Side-chain recognition between a minibinder and a Flammeovirga PRC-barrel protein

The binder covered a surface of strands and loops on a PRC-barrel domain-containing protein from Flammeovirga, where aromatic and aliphatic side chains lay among charged ones. Every structure and outcome described here was a computational prediction, with no laboratory measurement behind it.

Target sequence: MIRFIFVSIFLFTSYSNYAQSHTSFFDSCSIDSINGEEVYEIVDEPPEYPGGTGAFYKIIGKHIKISDKNKKMGYLKDYILFIIDPNGEIVYQCSIDGTTLPLEYLEKWKPGVMKGKKVYVKMVLPIKIKLG

Starting binder, a helical miniprotein of 81 residues: NSEKELQRKIKESLKENEKMIKVLKELAKDPEKLTMVIQIFQKLLNKTFLMEMYAPDNKDLKKMEKKLEKLRDKYEKKKKQ

Modelled complex:
């Protein structure tokens, strides 16, 4: 018998209390719906960038904007939440440190599929780029 | 205080990650569950990285991050076979 469902319920309760007192990122950036549609985290077929994750990282590394602060530090470190819609477009993004994805250089994603239907999917890009 | 509570929550999260890793390894024996398993490993990895943003000097978080990356990559390769 798999018990991770019960563990997930306890973790959710503990996490909610922690988030209320210590981190605003999940509260301010986390959205559960868009235009009345559910935003999924786990799907039958995950979204895929054309050419794979490596191709996506290559475009990000080439075109992401670097702040003066990051240039002084010699690196960019951020946590970017974004949502891919049923058409494969990024329709929402939010980050801890203000980094934005270079949307004009990105191709459409293959959208996520849940129960045969194209759906909104929440994605995360943890990013760490050494500069110069 | 808030720093002590953060460290306690990190320690608890690491323990729960170890429990979840054991469950995921058993589920991964079923090839039809690999897509779900990979996504859950990625979710655990994302949360671990987020905690590192708030606790950058925590060595246990860094160890967990590397462990989760290795496991995710292992099962991604297995799915492609």
């Amino acid at each position: 018998m798999i018990r991770f469902i019960f563990v997930s319920i306890f973790l959710f309760t503990s996490y909610s209390n922690y988030a209320q007192s210590h981190t605003s990122f999940f509260d301010s950036c986390s959205i559960d719906s868009i235009n009345g549609e559910e935003v999924y985290e786990i799907v039958d077929e995950p979204p895929e960038y054309p050419g794979g994750t490596g191709a996506f990282y290559k475009i990000i590394g080439k075109h992401i904007k670097i702040s003066d602060k990051n240039k002084k530090m010699g690196y960019l470190k951020d946590y970017i939440l974004f949502i891919i819609d049923p058409n494969g477009e990024i329709v929402y993004q939010c980050s801890i440190d203000g980094t934005t994805l270079p949307l004009e250089y990105l191709e459409k994603w293959k959208p996520g599929v849940m129960k045969g239907k194209k759906v909104y999917v929440k994605m995360v890009l943890p990013i760490k780029i050494k500069l110069g | 205080n808030s720093e002590k509570e953060l460290q306690r929550k990190i320690k608890e999260s690491l323990k729960e990650n170890e429990k979840m890793i054991k469950v995921l390894k058993e589920l991964a024996k079923d090839p039809e569950k690999l897509t779900m398993v990979i996504q859950i490993f990625q979710k655990l990895l994302n949360k671990t990285f987020l905690m590192e943003m708030y606790a950058p000097d925590n060595k246990d978080l860094k160890k967990m991050e590397k462990k989760l990356e290795k496991l995710r990559d292992k099962y991604e390769k297995k799915k492609k076979q």

The binder's second helix supplied most of the initial contacts. Its T35, Q39 and K43 met the target loop spanning E41 to P46, while its N46, F49, L50 and M53 lay around the target's Y79. Each variant was compared with the parent, meaning the best design up to that point. In the contacts below, replaced residues belong to the binder and their partners to the target.

1. K11S+F49Q replaced K11, which had no steady partner, and F49, which rested on the target's K77, Y79 and P126. After these replacements, the binder showed a loss in predicted affinity. It shifted position, and Q49 retained only P126. A flexible amide probably covered this patch less well than an aromatic ring.

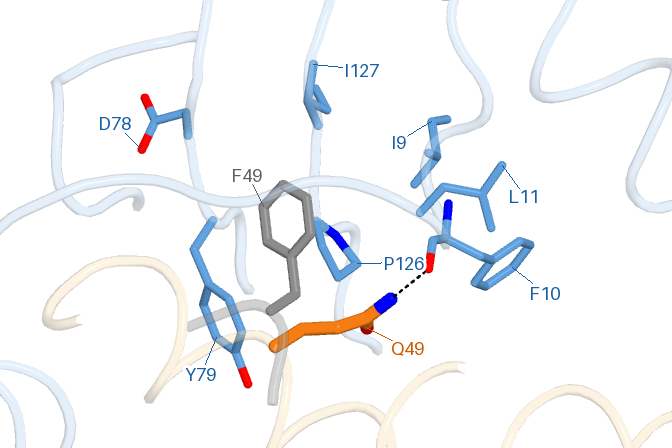
F49Q near the target's D78, Y79 and P126, with the old side chain gray, the new one orange and target residues blue. In every panel, a dashed line is a polar contact in that particular model; the description keeps to bonds found in a majority of the models.

2. S2T+E5H+Q39H changed two first-helix residues without lasting contacts, along with Q39, which lay against the target's I42 and P46 and hydrogen-bonded to its V43 backbone. The variant was predicted to bind much more weakly. It could not be placed reliably on the target. Histidine may have lacked the reach for glutamine's hydrogen bond.

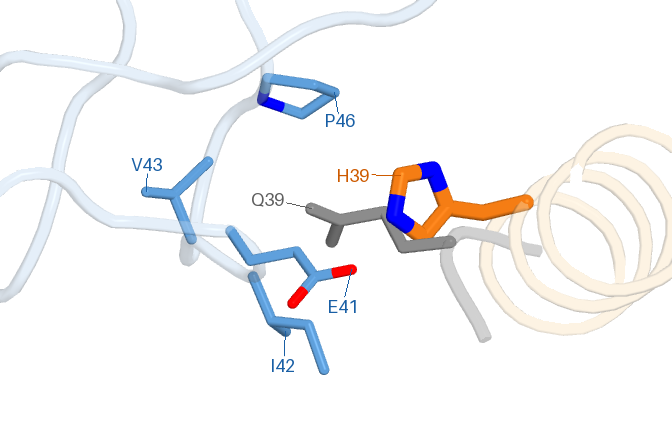
Q39H beside the target's E41, I42, V43 and P46.

3. K47R+F49Y+L50V altered K47, which grazed the target's Y79, F49, on K77, Y79 and P126, and L50, on F25, F26, Y79 and I96. Introducing them lowered the computed affinity. The binder moved, R47 brushed Y18, Y49 lost K77 and V50 lost Y79. Valine was perhaps too short to span the hydrophobic patch.

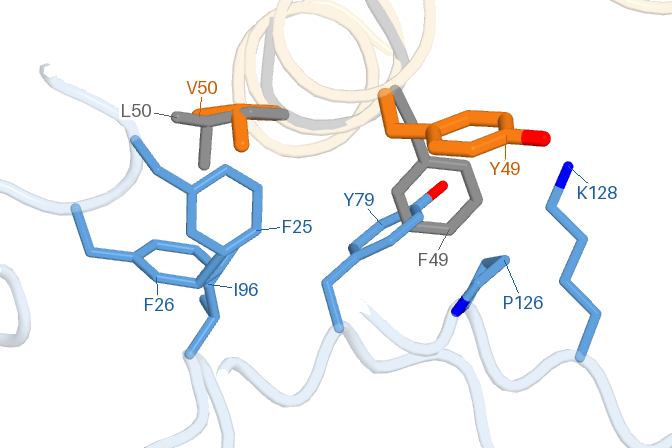
L50V and F49Y near the target's F26, Y79, I96 and P126, with the old binder laid onto the new pose.

4. E5L+Y54F replaced E5, which had no regular contact, and Y54, which lightly touched the target's F25 and I96. Our calculations indicated that the pair strongly disfavored complex formation. No dependable binding mode emerged. Both replacements removed polar groups, but the parent's sparse contacts there did not explain so large an effect.

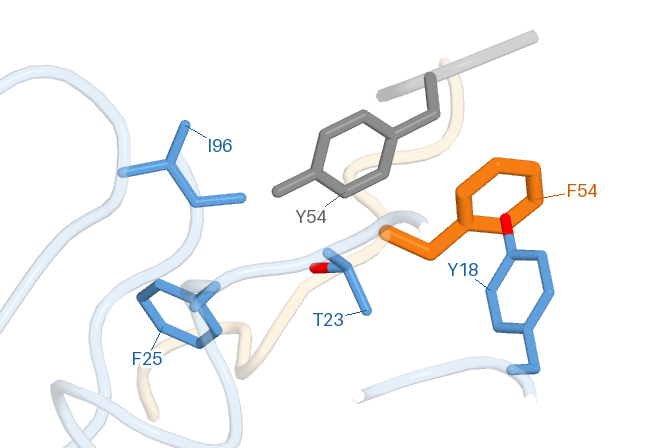
Y54F near the target's Y18, F25 and I96, with the variant laid onto the earlier pose.

5. S13A+E16A+I40V trimmed S13 and E16, first-helix residues without steady partners, and I40, which just reached the target's I42. The model found binding greatly strengthened, and this variant became the parent. In an adjusted pose, A13 met H22 through packing and a backbone hydrogen bond, A16 lay on Y18, and V40 touched Y15 and I42. The binder's K43 also gained a hydrogen bond to the target's E41 backbone. Small nonpolar side chains plausibly let the helices settle closer to the target's rings, although no single replacement could be credited.

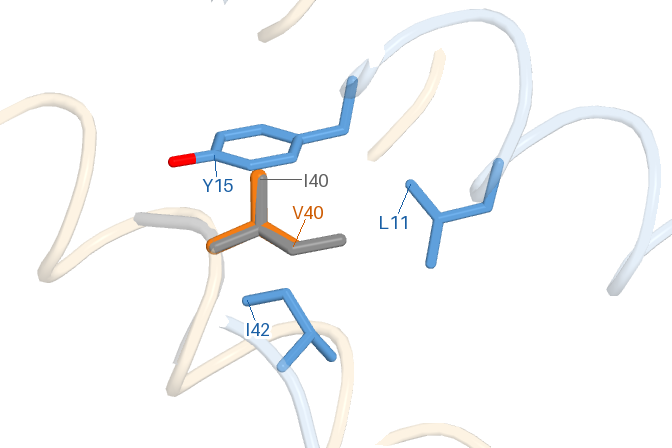
I40V by the target's L11, Y15 and I42, with the old binder laid onto the new pose.

6. K43R+F49H+M53L changed three interface residues. K43 had touched the target's Y15, E41 and I42 and hydrogen-bonded to the E41 and K122 backbones, F49 had covered K77, Y79 and P126, and M53 had contacted K77, D78, Y79 and I96. Predicted affinity fell far below the parent's. The pose changed, and R43 traded the backbone bonds for an E41 salt bridge and a hydrogen bond to S16. L53 kept methionine's partners, but H49 held only P126, suggesting that a smaller, more polar ring fitted poorly.

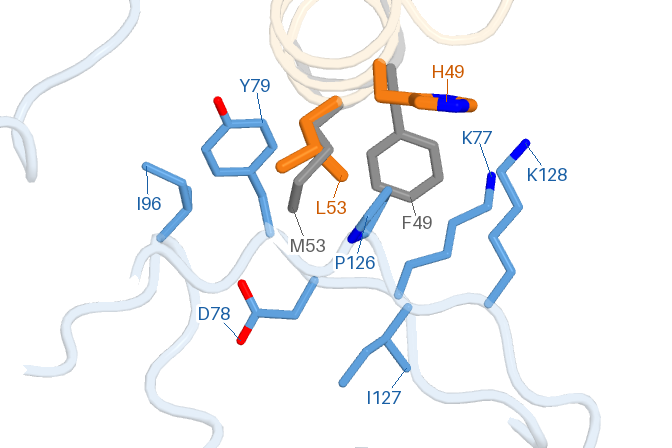
M53L and F49H among the target's K77, Y79, I96 and P126.

7. K62D+E69I lay in the third helix, where K62 sat near the like charge of the target's K128 and E69 had no stable partner. Following these replacements, the binder was expected to bind more weakly. Neither new residue engaged the target, although the binder's E65 gained a salt bridge to K128. Removing an apparent repulsion was not enough, and the contacts left the loss unexplained.

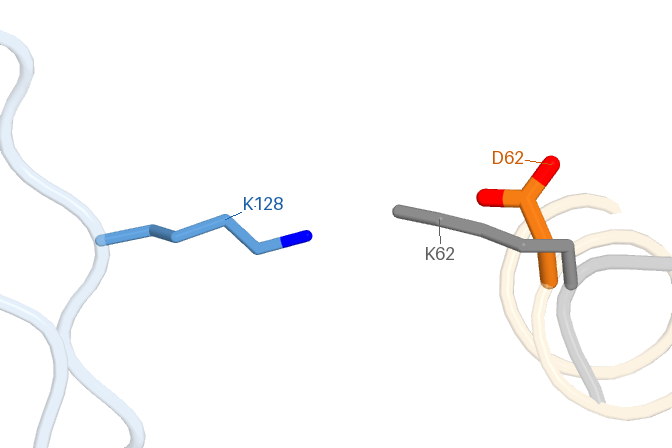
K62D and the target's K128.

8. I10A+Q39R replaced I10, which leaned on the target's F26, and Q39, which held I42, P46 and the V43 backbone. Introducing the pair sharply lowered the modelled affinity. Neither new residue kept a steady contact, and the displaced binder lost its T35 contact with the target's P46. Two separate footholds had apparently been removed together.

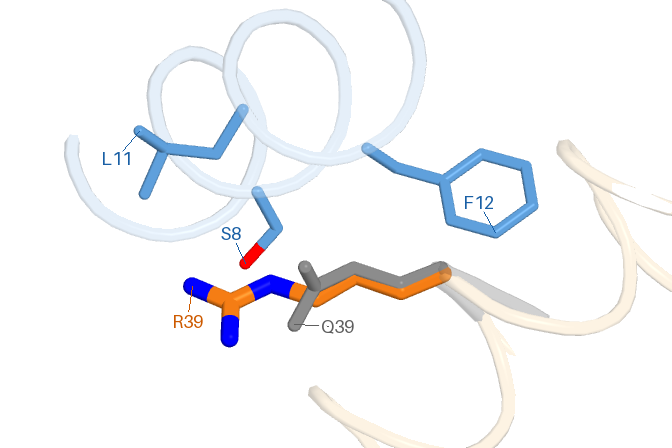
Q39R with the target's S8, L11 and F12, the old binder laid onto the new pose.

9. E12Q+L44F altered E12, at the fringe of the target's H22, and L44, which rested on Y18. Our calculations indicated that the pair was roughly neutral toward complex formation, and the parent was retained. Q12 packed against H22 and hydrogen-bonded to it, while F44 met A19 instead of Y18. The binder's K43 lost its bond to the target's E41 backbone, so gains and losses may have cancelled.

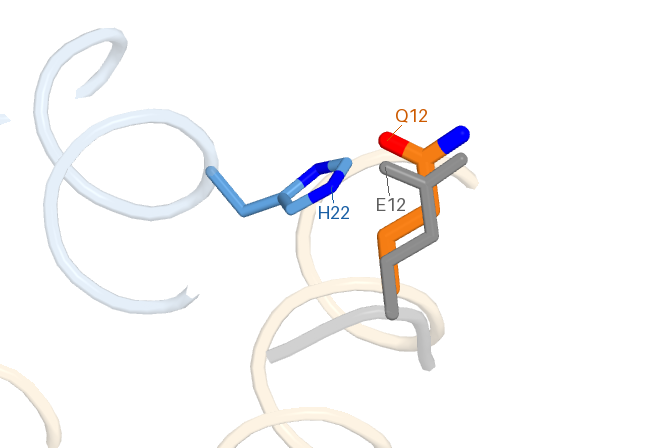
E12Q beside the target's H22.

10. A16E+N46P+F49Q replaced A16, on the target's Y18, N46, on V124, and F49, on K77, Y79 and P126. Binding was severely weakened in the prediction, which yielded no trustworthy arrangement. Proline probably disturbed the second helix, since it cannot donate a backbone hydrogen bond, while the other replacements put polar groups at nonpolar contacts.

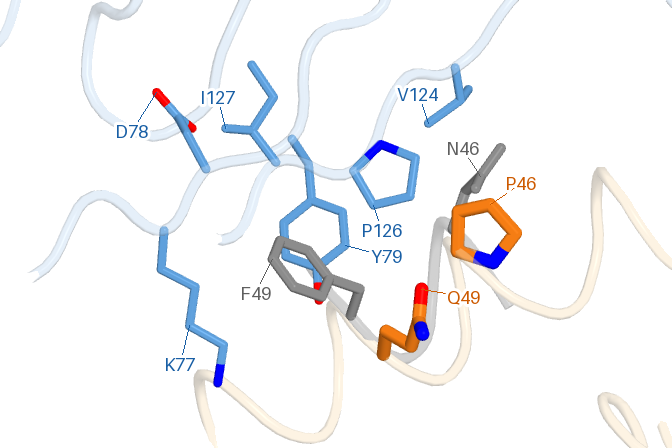
F49Q and N46P near the target's Y79, V124 and P126.

11. K43R+F49Q changed K43, with its bonds to the target's E41 and K122 backbones, and F49, the ring over K77, Y79 and P126. After these replacements, the binder showed a large loss in computed affinity. R43 formed a salt bridge with E41 but left Y15, I42 and both backbone bonds, and Q49 touched only P126. The ion pair evidently could not offset the reduced packing.

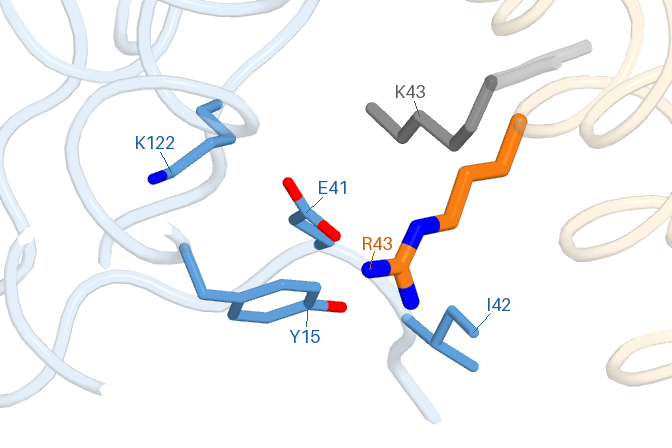
K43R by the target's Y15, E41, I42 and K122.

12. N46K+M51N replaced N46, which touched the target's V124, and M51, which lay on F26. The variant was predicted to bind far more weakly, and its position on the target was uncertain. Lysine may have been too long for its site, and asparagine too short and polar to cover a phenyl ring.

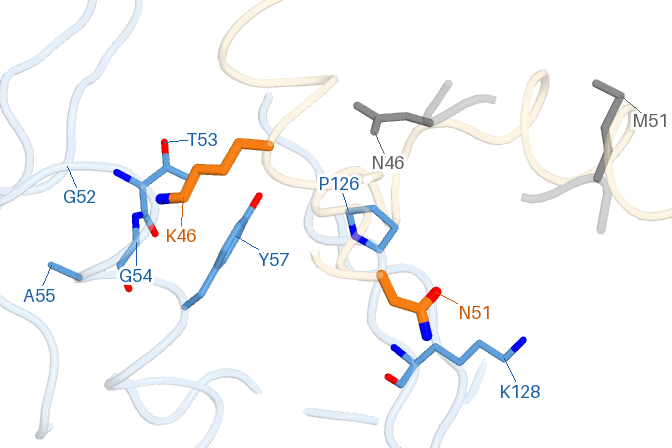
N46K and M51N with the target's Y57, P126 and K128, the variant laid onto the earlier pose.

13. L27F+L50Y put rings in place of L27, on the target's V7 and L11, and L50, on F26, D27, Y79 and I96. Introducing them greatly lowered the expected affinity. F27 kept its partners, while Y50 exchanged D27 for H22 and hydrogen-bonded to the F26 backbone. The contacts offered no clear cause, though the rings may have crowded sites that suited leucine.

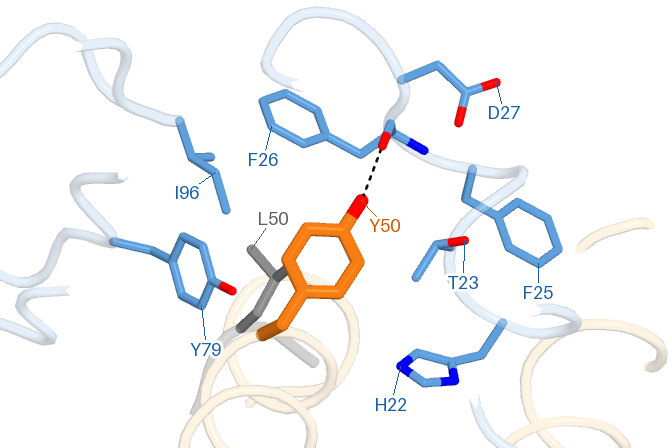
L50Y among the target's H22, F26, D27, Y79 and I96.

14. E12Q+M53Q+Y54I altered E12, which skimmed the target's H22, M53, on K77, D78, Y79 and I96, and Y54, which packed on F26 and hydrogen-bonded to its backbone. Our calculations indicated that the set heavily disfavored complex formation, and no convincing complex was found. E12Q had been tolerated in variant 9, so suspicion fell on the polar Q53 and the missing tyrosine.

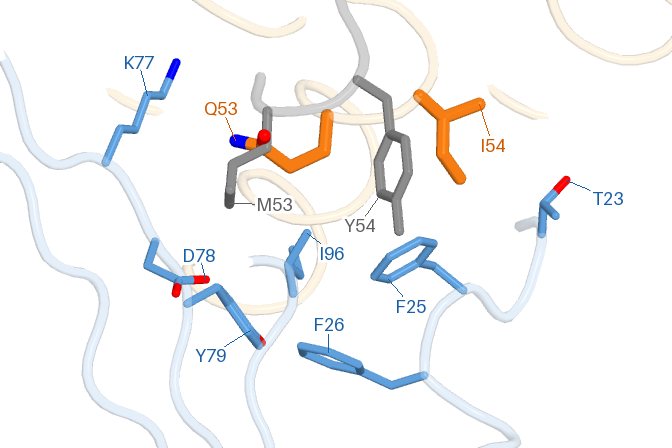
M53Q and Y54I near the target's F26, K77, Y79 and I96.

15. Q7E+M53L replaced Q7, which had no consistent partner, and M53, which reached the target's K77, D78, Y79 and I96. Modelled binding weakened. E7 remained free, L53 only grazed methionine's partners, and the binder's F49 lost the target's K77. Looser packing may have been responsible, but which replacement caused it was unclear.

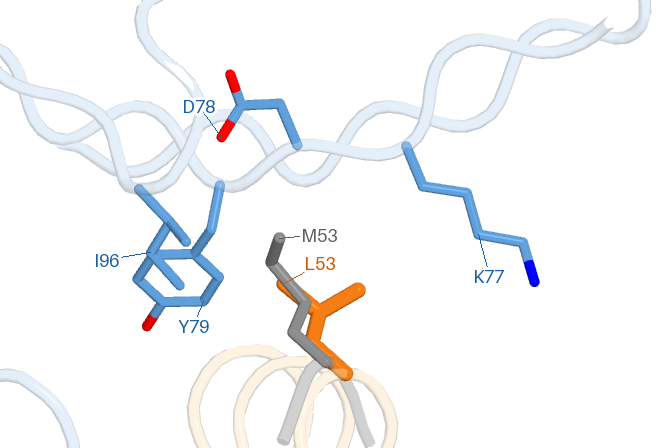
M53L by the target's K77, D78, Y79 and I96.

16. K33R+L50I changed K33, which faintly touched the target's S8, and L50, on F26, D27, Y79 and I96. The binder then showed a steep loss in predicted affinity. R33 reached F4, I50 lost D27, and the binder's M53 lost the target's Y79. Branching close to the backbone, shared by isoleucine and the earlier valine, may have been the wrong shape for position 50.

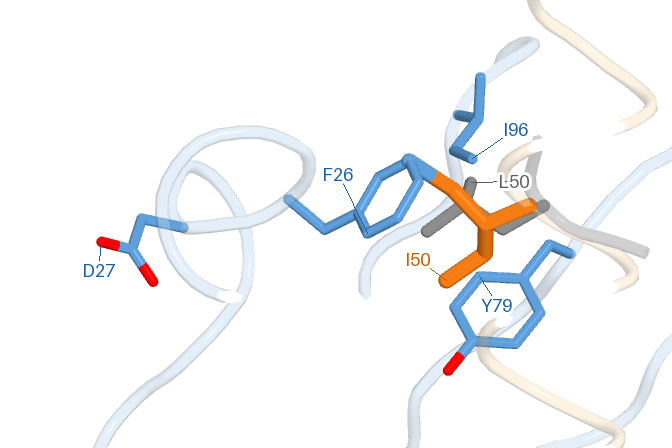
L50I near the target's F26, D27, Y79 and I96.

17. A13V+L44Y enlarged A13, which packed and hydrogen-bonded at the target's H22, and L44, which lay on Y18. Following these replacements, computed binding was weaker. The binder shifted, neither new residue found a lasting partner, and several second-helix contacts disappeared. Added bulk probably prevented the close approach that alanine and leucine had allowed.

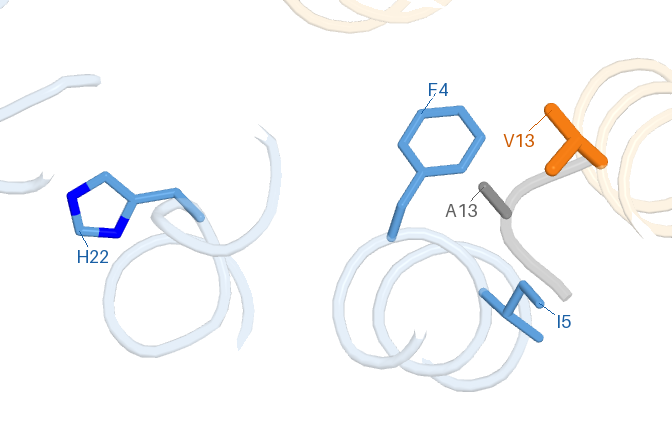
A13V with the target's F4, I5 and H22.

18. M36K+M53L replaced M36, on the target's L11, and M53, on K77, D78, Y79 and I96. Introducing the pair raised the predicted affinity, and the variant became the parent. K36 lay along I42 and D44 and formed a salt bridge with D44, while L53 kept methionine's partners. Because M53L had also appeared in two losing variants, lysine, with its nonpolar stem and charged tip, seemed the likelier contributor, though it was never tested alone.

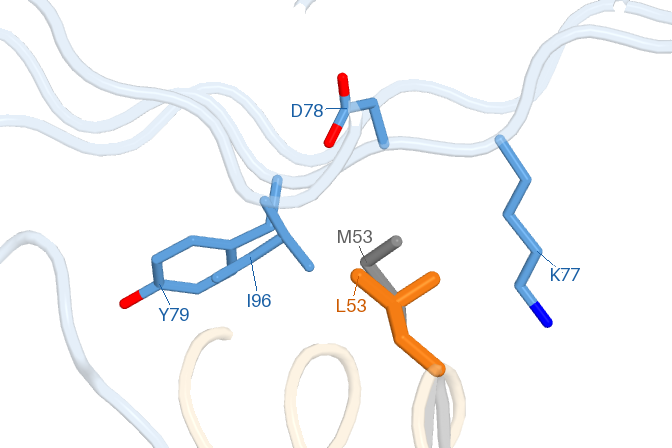
M53L among the target's K77, D78, Y79 and I96.

19. K43V+L45A shortened K43, which touched the target's Y15 and E41 and bonded to the E41 and K122 backbones, and L45, which had no steady contact. Our calculations indicated that the pair favored complex formation, and it was carried forward. V43 kept only the packing on E41, A45 stayed free, and the binder's F49 gained the target's D78. Lysine's hydrogen bonds thus appeared dispensable. A compact side chain may have seated better than lysine or arginine, but the contacts did not settle the reason.

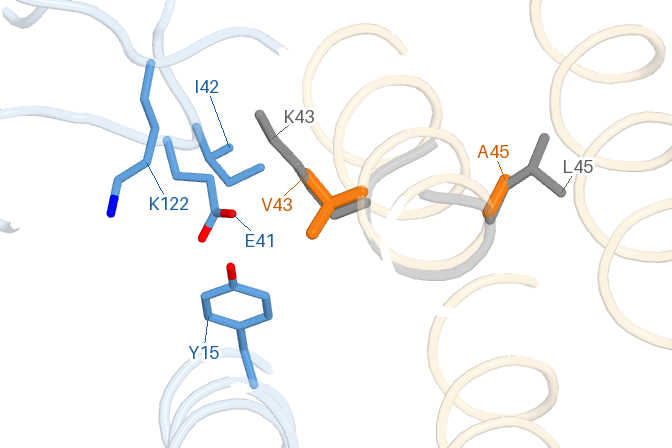
K43V and L45A near the target's Y15, E41, I42 and K122.

Variant 19 was the best design overall. It carried S13A+E16A+M36K+I40V+K43V+L45A+M53L, had a confidently modelled interface, and was predicted to bind far more strongly than the starting binder.

Final sequence: NSEKELQRKIKEALKANEKMIKVLKELAKDPEKLTKVIQVFQVLANKTFLMELYAPDNKDLKKMEKKLEKLRDKYEKKKKQ

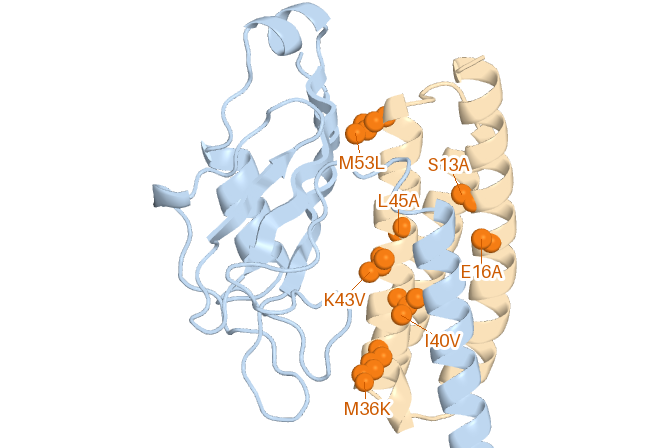
The final complex, with the target pale blue, the binder pale orange and side chains differing from the start as orange spheres.

The predictions favored a nonpolar core on the binder's second helix: phenylalanine at 49 over the target's K77, Y79 and P126, leucine at 50 between F26, Y79 and I96, and leucine or methionine at 53. The binder's M51 and Y54 covered the target's F26, with Y54 adding a backbone hydrogen bond. At the target's E41 to P46 loop, the preferred binder residues were lysine at 36 for the D44 salt bridge, glutamine at 39 for the V43 backbone, and compact valines at 40 and 43. Alanines at binder positions 13 and 16 suited the close approach to the target's H22 and Y18.

The predictions disfavored variants with polar residues at binder position 49, valine, isoleucine or tyrosine at 50, histidine or arginine at 39, arginine at 43, proline or lysine at 46, larger residues at 13 or 16, or no tyrosine at 54. Since every variant combined replacements, these preferences remained inferences. A new salt bridge or hydrogen bond was no guarantee of a predicted gain, particularly when packing was lost nearby.